# Antibody Fv variants against a SnoaL-like domain-containing protein

The target is a SnoaL-like domain-containing protein from Actinomycetes.

Target sequence: MTTELMEKAVRYLRRVESFDFPGMRAMCTHTATVWHNDGTGEQTIDENLEQLERMSGGGGAVALRYDITRQFQKPDEVLQQHVLHITLPDGSGAELPVAMYFRFRDGLIDRIEEYATMVRPEGGAVRDAG

Starting Fv, with heavy (HC) and light (LC) chains each numbered sequentially: VH: EVQLVQSGAEVKKPGSSVKVSCKASGGIFSKYAYSWVRQAPGQGLEWMGVIDPKYDKTNYAQKFQGRVTITADESTSTAYMELSSLRSEDTAVYYCARELNPDYPVGLGYWGQGTLVTVSS VL: NFMLTQPHSVSESPGKTVTISCTRSSGKIKFGFVQWYQQRPGSAPTTVIYENNKRMSGVPDRFSGSIDSSSNSASLTISGLKTEDEADYYCQSYDHSLYVYVFGGGTKLTVL

The two are predicted to dock like this:
């Protein structure tokens, strides 16, 4: 069994870490989607890239780092656990345990699902990272 | 070293077909996709289509859909492009090119020497 | 569904620097890779820059590529121009929605 898709999943995340937008886009199908368990719904890959661009382009850019814990593969799918390290523009940071699902079509990413711990205040407001 | 060697020049009559070959060496043939690009005299580069032997998939530019067939023979490491119903406007140099990235479309890394196809009555 | 627009020609003296532009008509250029090809008269194209700013093996470091998000354009910059740099130059990107490679119209570089 090849490890090709598991290697692609990691490569995608390394491109996220560097905000390599064209490299991320090249790994995805035309219709690829990204979903998060935070209630914000589905994004196209292009919408997700625009959101990441905004995060990266402020006067004190966010830093992201993925520490891969384990991976599992089926013929067209990867399920991965990792820790996401976030450093905010003010220097504060967070470590989030994450499960991430990748579906592939013809060797390209066709869907990403991210399952992370989310704190959701009553009434729907997002708390400041602290 | 990657090399792409194409078949020789051809002179064709309108309405006929041409099949150009492109023999690849210096790598694993089925790992990469192969594109065909043509250039009419004094004109720019025009992408015609691609074959991805790994997934057995082809894709053609709309202009050539229905007239072009791109195939590959892994046993001889050779890609082929056949253009049918030739017209004088199809007079061009036809290039094969191996794609840069084995995993996704980016662009072309290595080019054949070109094959002149002349369509004249 | 996009076009890549290049100037028809540029010229500059040996030893100087020239920049060739490549402007994308729709969609963000920074979300795709841009390649640059050199074609000397009577010869096949060769790839000089790939993935925006990476040089192919054997390409001198006086060739460089860049992206400008504000103008939605890519640039090929050639410093220390030599007469051997006289050629046609094409930019290229990939249209994800149509699954096609899109080439610019080409720029003839003359070294005077």
């Amino acid at each position: 069994m090849t490890t090709e898709l598991m290697e692609k999943a990691v490569r995608y995340l390394r491109r996220v870490e560097s905000f390599d937008f064209p490299g991320m886009r090249a790994m995805c199908t035309h219709t690829a989607t990204v979903w998060h368990n935070d209630g914000t719904g589905e994004q196209t890959i292009d919408e997700n890239l625009e959101q990441l661009e905004r995060m990266s382009g402020g006067g004190g850019a966010v830093a992201l780092r993925y520490d891969i814990t384990r991976q599992f593969q089926k013929p067209d799918e990867v399920l991965q656990q990792h820790v996401l390290h976030i450093t905010l523009p003010d220097g504060s940071g967070a470590e989030l345990p994450v499960a991430m699902y990748f579906r592939f079509r013809d060797g390209l990413i066709d869907r990403i699902e991210e399952y992370a711990t989310m704190v959701r205040p009553e009434g729907g407001a997002v708390r400041d990272a602290g | 070293e990657v090399q792409l060697v194409q078949s020789g020049a051809e002179v064709k009559k309108p309405g006929s077909s041409v099949k150009v070959s492109c023999k690849a060496s210096g790598g694993i043939f089925s790992k990469y996709a192969y594109s065909w690009v043509r250039q009419a005299p004094g004109q720019g580069l025009e992408w015609m289509g691609v074959i991805d032997p790994k997934y057995d998939k082809t894709n053609y530019a709309q202009k050539f859909q229905g007239r072009v067939t791109i195939t590959a023979d892994e046993s001889t490491s050779t890609a082929y492009m056949e253009l049918s119903s030739l017209r004088s406007e199809d007079t061009a140099v036809y290039y094969c090119a191996r794609e840069l990235n084995p995993d996704y479309p980016v662009g072309l890394g290595y080019w054949g020497q070109g094959t002149l196809v002349t369509v004249s009555s | 569904n996009f076009m890549l627009t290049q100037p028809h020609s540029v010229s500059e003296s040996p030893g100087k620097t020239v920049t060739i532009s490549c402007t994308r008509s729709s969609g963000k250029i920074k979300f795709g890779f841009v390649q640059w090809y050199q074609q000397r008269p009577g010869s096949a194209p060769t790839t000089v820059i790939y993935e925006n700013n990476k040089r192919m093996s054997g390409v001198p470091d006086r060739f460089s590529g860049s992206i400008d998000s504000s103008s939605n354009s890519a640039s090929l910059t050639i410093s220390g121009l030599k007469t051997e740099d006289e050629a046609d130059y094409y930019c290229q990107s990939y249209d994800h929605s149509l699954y096609v490679y899109v080439f610019g119209g080409g720029t003839k570089l003359t070294v005077l």

All structures and effects on binding are computed, and none has been measured.

1. In short, HC Y55K with LC K28F/Y99K is predicted to bind far worse than the starting Fv, which remains the template. In the template, HC Tyr55 lies against target Asp106, LC Lys28 forms a salt bridge with target Glu53, and LC Tyr99 meets target His30. The variant cannot be placed reliably on the target, so its contacts are unknown, and no single mutation can be blamed.

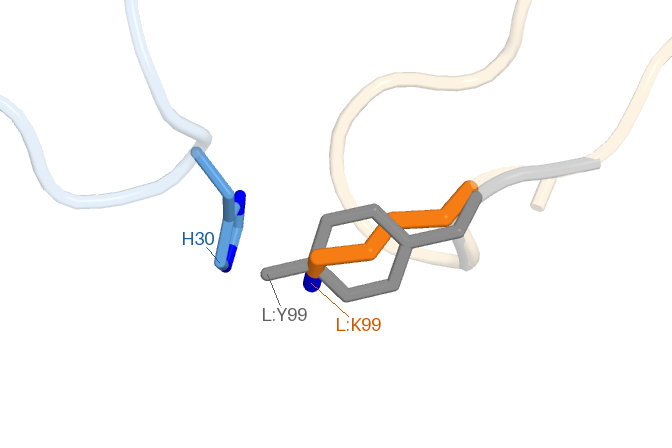
LC Y99K near target His30, with the variant laid onto the template's pose (old side chain gray, new side chain orange, target residues blue). These views use one predicted model apiece and draw its polar contacts as dashes; the text counts only contacts that most of the models share.

2. Predicted affinity following HC K54Y is about unchanged, and the template is kept. In CDR-H2, HC Lys54 pairs with target Glu4 but lies near the like charge of target Lys8. Tyrosine gives up both interactions and rests on target Met1. Elsewhere, HC Tyr55 gains a hydrogen bond to the backbone of target Gly107, and LC Lys30 reaches target Phe21. The gains and losses may cancel.

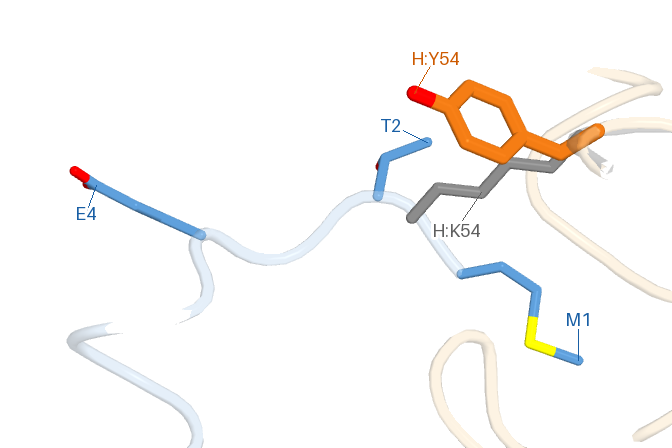
HC K54Y with target Met1, Thr2 and Glu4.

3. The computed verdict on LC G32S is beneficial, and this variant becomes the template. Glycine and serine alike only graze target Pro22, so the contacts do not explain the gain. One possibility is that serine, with less backbone freedom, steadies CDR-L1.

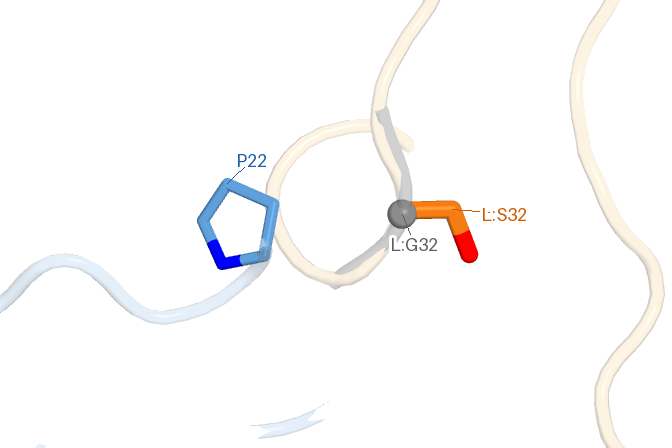
LC G32S beside target Pro22.

4. Following LC Y99N, the Fv is expected to bind more tightly, and the mutation is carried forward. The CDR-L3 tyrosine simply leans on target His30, whereas asparagine keeps that contact and adds a hydrogen bond. A smaller polar side chain may meet the imidazole at a better distance. New packing also appears between HC Tyr104 and target Arg15, and between LC His96 and target Ala26.

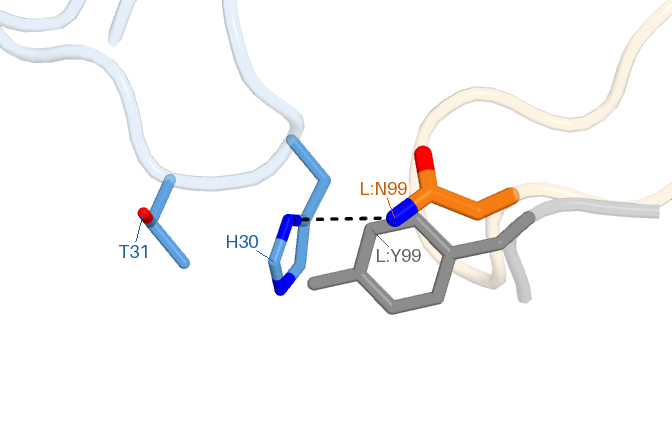
LC Y99N with target His30 and Thr31.

5. In brief, HC Y104I with LC H96D/N99L is predicted to bind worse and is not retained. In CDR-H3, HC Ile104 still covers target Ala26 and Met27 but loses the tyrosine's hydrogen bond and packing with target Arg15. LC Asp96 exchanges packing on target Arg25 and Ala26 for a salt bridge to that arginine and a hydrogen-bonded contact with target His30. LC Ser97 also meets this histidine, but LC Leu99 lets go of it. HC Tyr55 leaves target Asp106, while LC Lys28 and LC Phe31 leave target Glu53. Together, the losses appear to outweigh the new contacts.

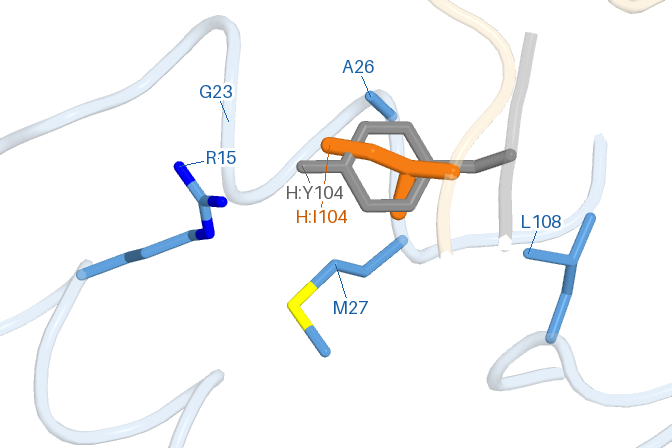
HC Y104I among target Arg15, Gly23, Ala26, Met27 and Leu108.

6. Modelled affinity after HC L100I turns out about the same, so the template stands. Neither isomer makes a lasting contact with the target from this CDR-H3 position, which probably explains why the exchange is tolerated.

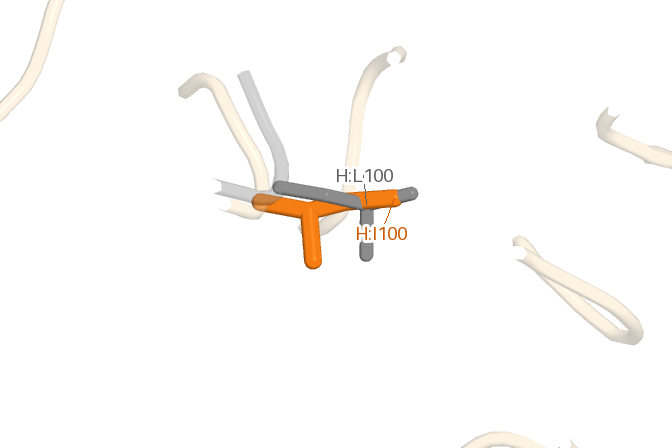
HC L100I, with no target residue close enough to be drawn.

7. HC Y104N with LC F31M/S97M is computed to be inconsequential and is not adopted. HC Asn104 preserves the hydrogen bond to target Arg15 and the contact with target Ala26, although it no longer packs against the arginine or target Met27. LC Met31 covers the same target residues as the phenylalanine: Phe21, Leu49, Glu50 and Glu53. LC Met97, like the serine, only brushes target His30, and it also grazes target Asp46. HC Asp103 loses its packing on target Lys8 but escapes the like charge of target Glu4, and LC His96 leaves target Ala26. Keeping the hydrogen bond and the hydrophobic cover may be what makes the set tolerable.

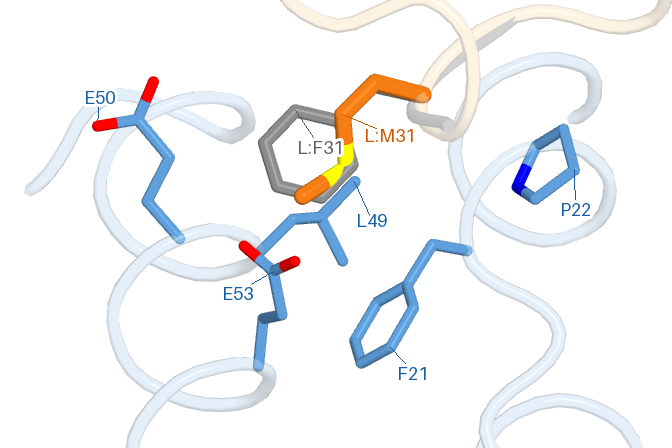
LC F31M with target Phe21, Pro22, Leu49, Glu50 and Glu53.

8. With HC L100I/G107S and LC N99E, the Fv is predicted to bind more tightly, and all three mutations enter the template. Neither CDR-H3 position holds a steady target contact before or after. LC Glu99 both touches and hydrogen-bonds to target His30, as asparagine does. HC Lys57 loses its salt bridge to target Asp106, and HC Asp103 again parts from target Glu4 and Lys8. These contacts do not readily explain the gain. Since HC L100I alone is neutral, loop stiffening by HC Ser107 or a better fit of LC Glu99 is plausible, but neither is isolated.

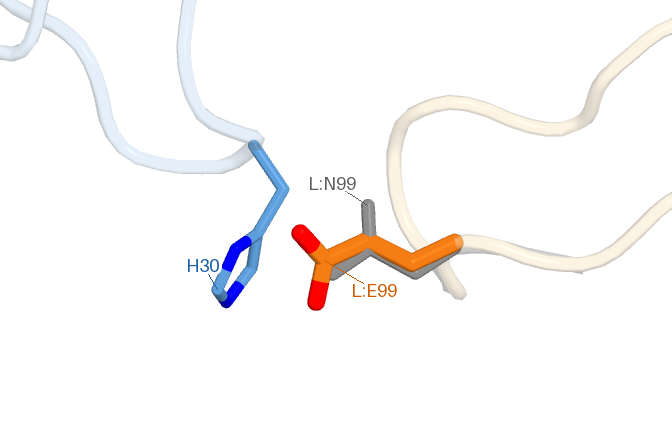
LC N99E beside target His30.

9. For LC H96Q, the prediction is worse binding, and histidine stays in the template. LC His96 lies across target Arg25 and Ala26. Glutamine keeps the arginine contact and hydrogen-bonds to the backbone of target Arg25 and Cys28, but it leaves the alanine. The new bonds may not repay the loss of ring packing and the cost of desolvating a flexible amide.

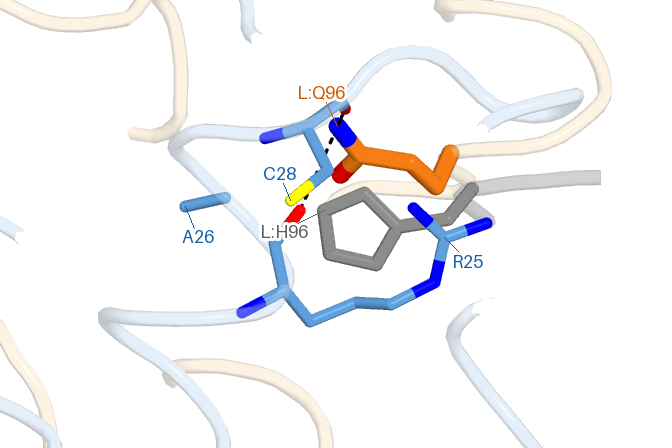
LC H96Q with target Arg25, Ala26 and Cys28.

10. Computed affinity following HC K57E/V106Y with LC H96P is far lower, and the set is dropped. HC Glu57 puts a negative charge near target Asp106, where the lysine makes a packing contact. HC Tyr106 finds no stable partner, whereas the valine just reaches target Ala26. LC Pro96 retains target Arg25 but not Ala26, and it may distort CDR-L3. HC Tyr104 shifts its hydrogen bond from target Arg15 to target Asp20, and the arginine forms a backbone hydrogen bond with HC Asp103. HC Tyr55 comes off target Asp106 and Gly107. Repulsion and lost packing could both contribute.

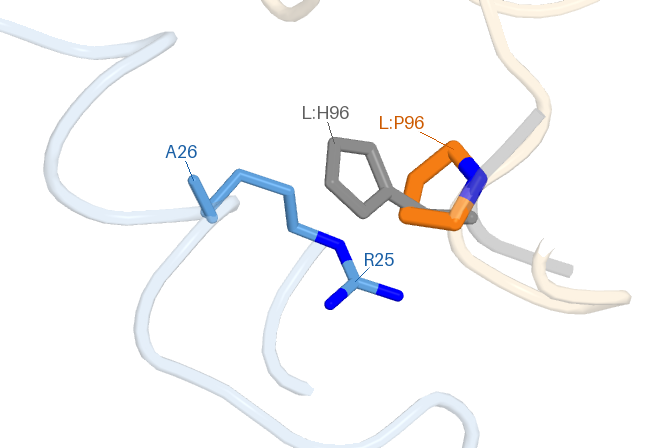
LC H96P with target Arg25 and Ala26.

11. The modelled verdict on HC K54E is inconsequential, leaving the template as it is. The salt bridge to target Glu4 gives way to a like-charge pair, but HC Lys31 now bridges to that glutamate, which may compensate.

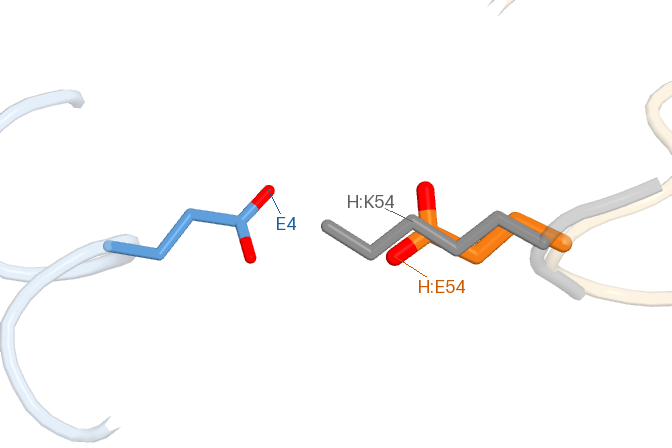
HC K54E beside target Glu4.

12. Following LC E99Q, the Fv is expected to bind about as tightly as the template, which keeps glutamate. Glutamine reproduces the hydrogen bond and packing with target His30, and HC Lys57 regains its salt bridge to target Asp106. A negative charge therefore seems unnecessary at LC position 99.

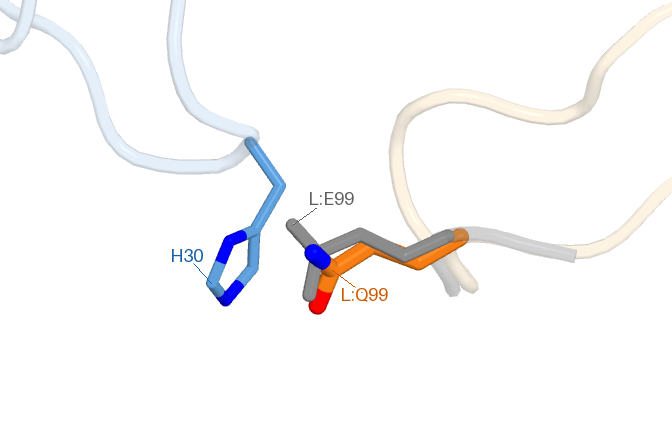
LC E99Q beside target His30.

13. In short, LC K30L/F33H/H96I is predicted to bind far worse and is set aside. LC Leu30 touches target Phe21 and Glu53 but cannot make the lysine's salt bridge to the latter, and LC Lys28 loses its bridge there too. LC Phe33 covers target Pro22, Gly23 and Ala26; histidine keeps the proline contact and hydrogen-bonds to target Asp20 and the glycine backbone, but leaves the alanine. LC Ile96 stays on target Arg25 and swaps the same alanine for target His30, against which LC Glu99 no longer packs. HC Asp103 gains packing on target Arg11 and Met27, while LC Glu51 approaches the like charge of target Asp20. Lost charge pairing and reduced cover of the alanine are plausible causes that this trial cannot separate.

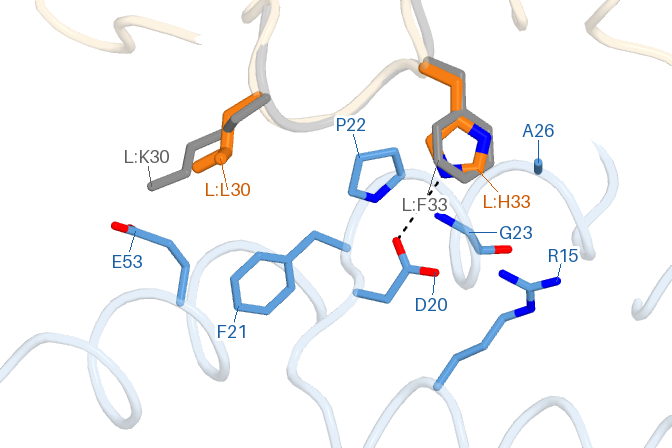
LC K30L/F33H with target Arg15, Asp20, Phe21, Pro22, Gly23, Ala26 and Glu53.

14. Predicted affinity after HC Y104V with LC F33W/H96W turns out far lower, and the template is unchanged. HC Val104 keeps target Ala26 and reaches target Leu108, but loses target Met27 and both the packing and hydrogen bond with target Arg15. The tryptophans contact the same residues as the rings they replace, and HC Lys57 recovers its salt bridge to target Asp106. Losing the arginine is a reasonable explanation, although crowding by the larger rings cannot be excluded.

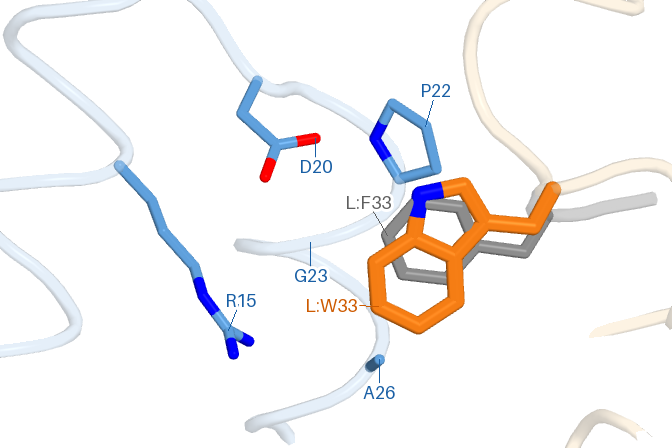
LC F33W with target Arg15, Asp20, Pro22, Gly23 and Ala26.

15. LC F33Y is computed to be of little consequence and is not carried forward. Tyrosine remains on target Pro22 and Gly23, adds packing with target Asp20, and hydrogen-bonds to that aspartate and the glycine backbone. It also loses target Ala26, which may offset these additions.

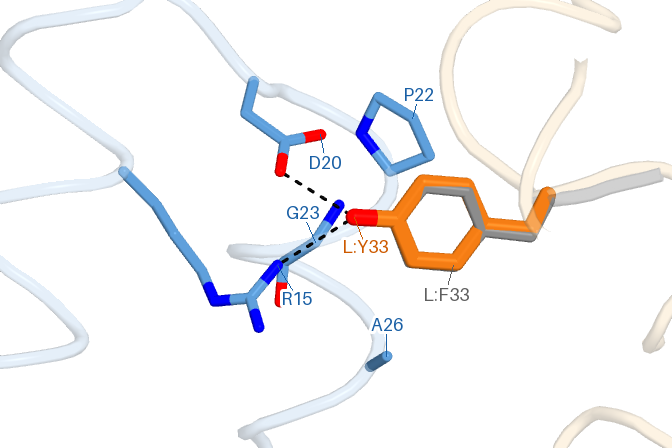
LC F33Y with target Arg15, Asp20, Pro22, Gly23 and Ala26.

16. With HC D103E, the Fv is expected to bind about as tightly as the template, and aspartate is retained. The longer CDR-H3 side chain preserves the salt bridge to target Arg11 and adds contact with target Lys8. Either acid seems able to serve here.

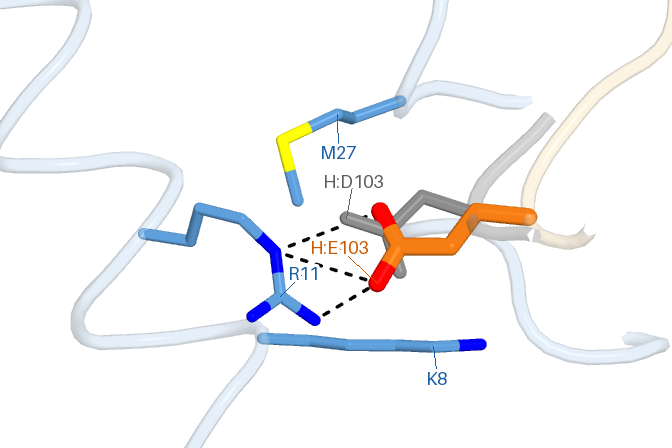
HC D103E with target Lys8, Arg11 and Met27.

The best design overall is the trial 8 variant, which carries HC L100I/G107S and LC G32S/Y99E relative to the start. It is predicted to bind far better than the starting Fv, and its interface is modelled with confidence.

Final sequence: VH: EVQLVQSGAEVKKPGSSVKVSCKASGGIFSKYAYSWVRQAPGQGLEWMGVIDPKYDKTNYAQKFQGRVTITADESTSTAYMELSSLRSEDTAVYYCAREINPDYPVSLGYWGQGTLVTVSS VL: NFMLTQPHSVSESPGKTVTISCTRSSGKIKFSFVQWYQQRPGSAPTTVIYENNKRMSGVPDRFSGSIDSSSNSASLTISGLKTEDEADYYCQSYDHSLEVYVFGGGTKLTVL

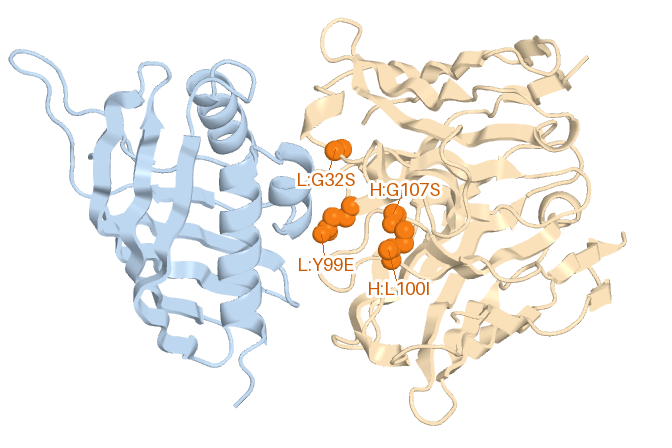
The final complex, with the target pale blue, the Fv pale orange and side chains that differ from the start as orange spheres.

The predictions favor a binder that covers the target surface from Phe21 to Met27 with LC Phe31, LC Phe33, LC His96 and HC Tyr104. HC position 104 appears to need a hydrogen-bonding partner for target Arg15, either tyrosine or, in one combination, asparagine. LC position 31 suits a sizeable hydrophobic residue, LC position 33 accepts phenylalanine or tyrosine, and LC position 96 does best with histidine. LC position 99 favors an amide or acid that hydrogen-bonds to target His30, and LC position 32 prefers serine to glycine.

Around this core, the favored design sets LC Lys28 and LC Lys30 against the acidic patch of target Glu50 and Glu53, an acid at HC position 103 against target Arg11, and HC Tyr55 and HC Lys57 against target Asp106. HC position 54 is tolerant. The predictions argue against replacing LC His96, even when hydrogen bonds are gained. On the weaker evidence of combined mutations, they also disfavor aliphatic residues at HC position 104, lysine or leucine at LC position 99, removal of the CDR-L1 lysines, and an acid facing target Asp106.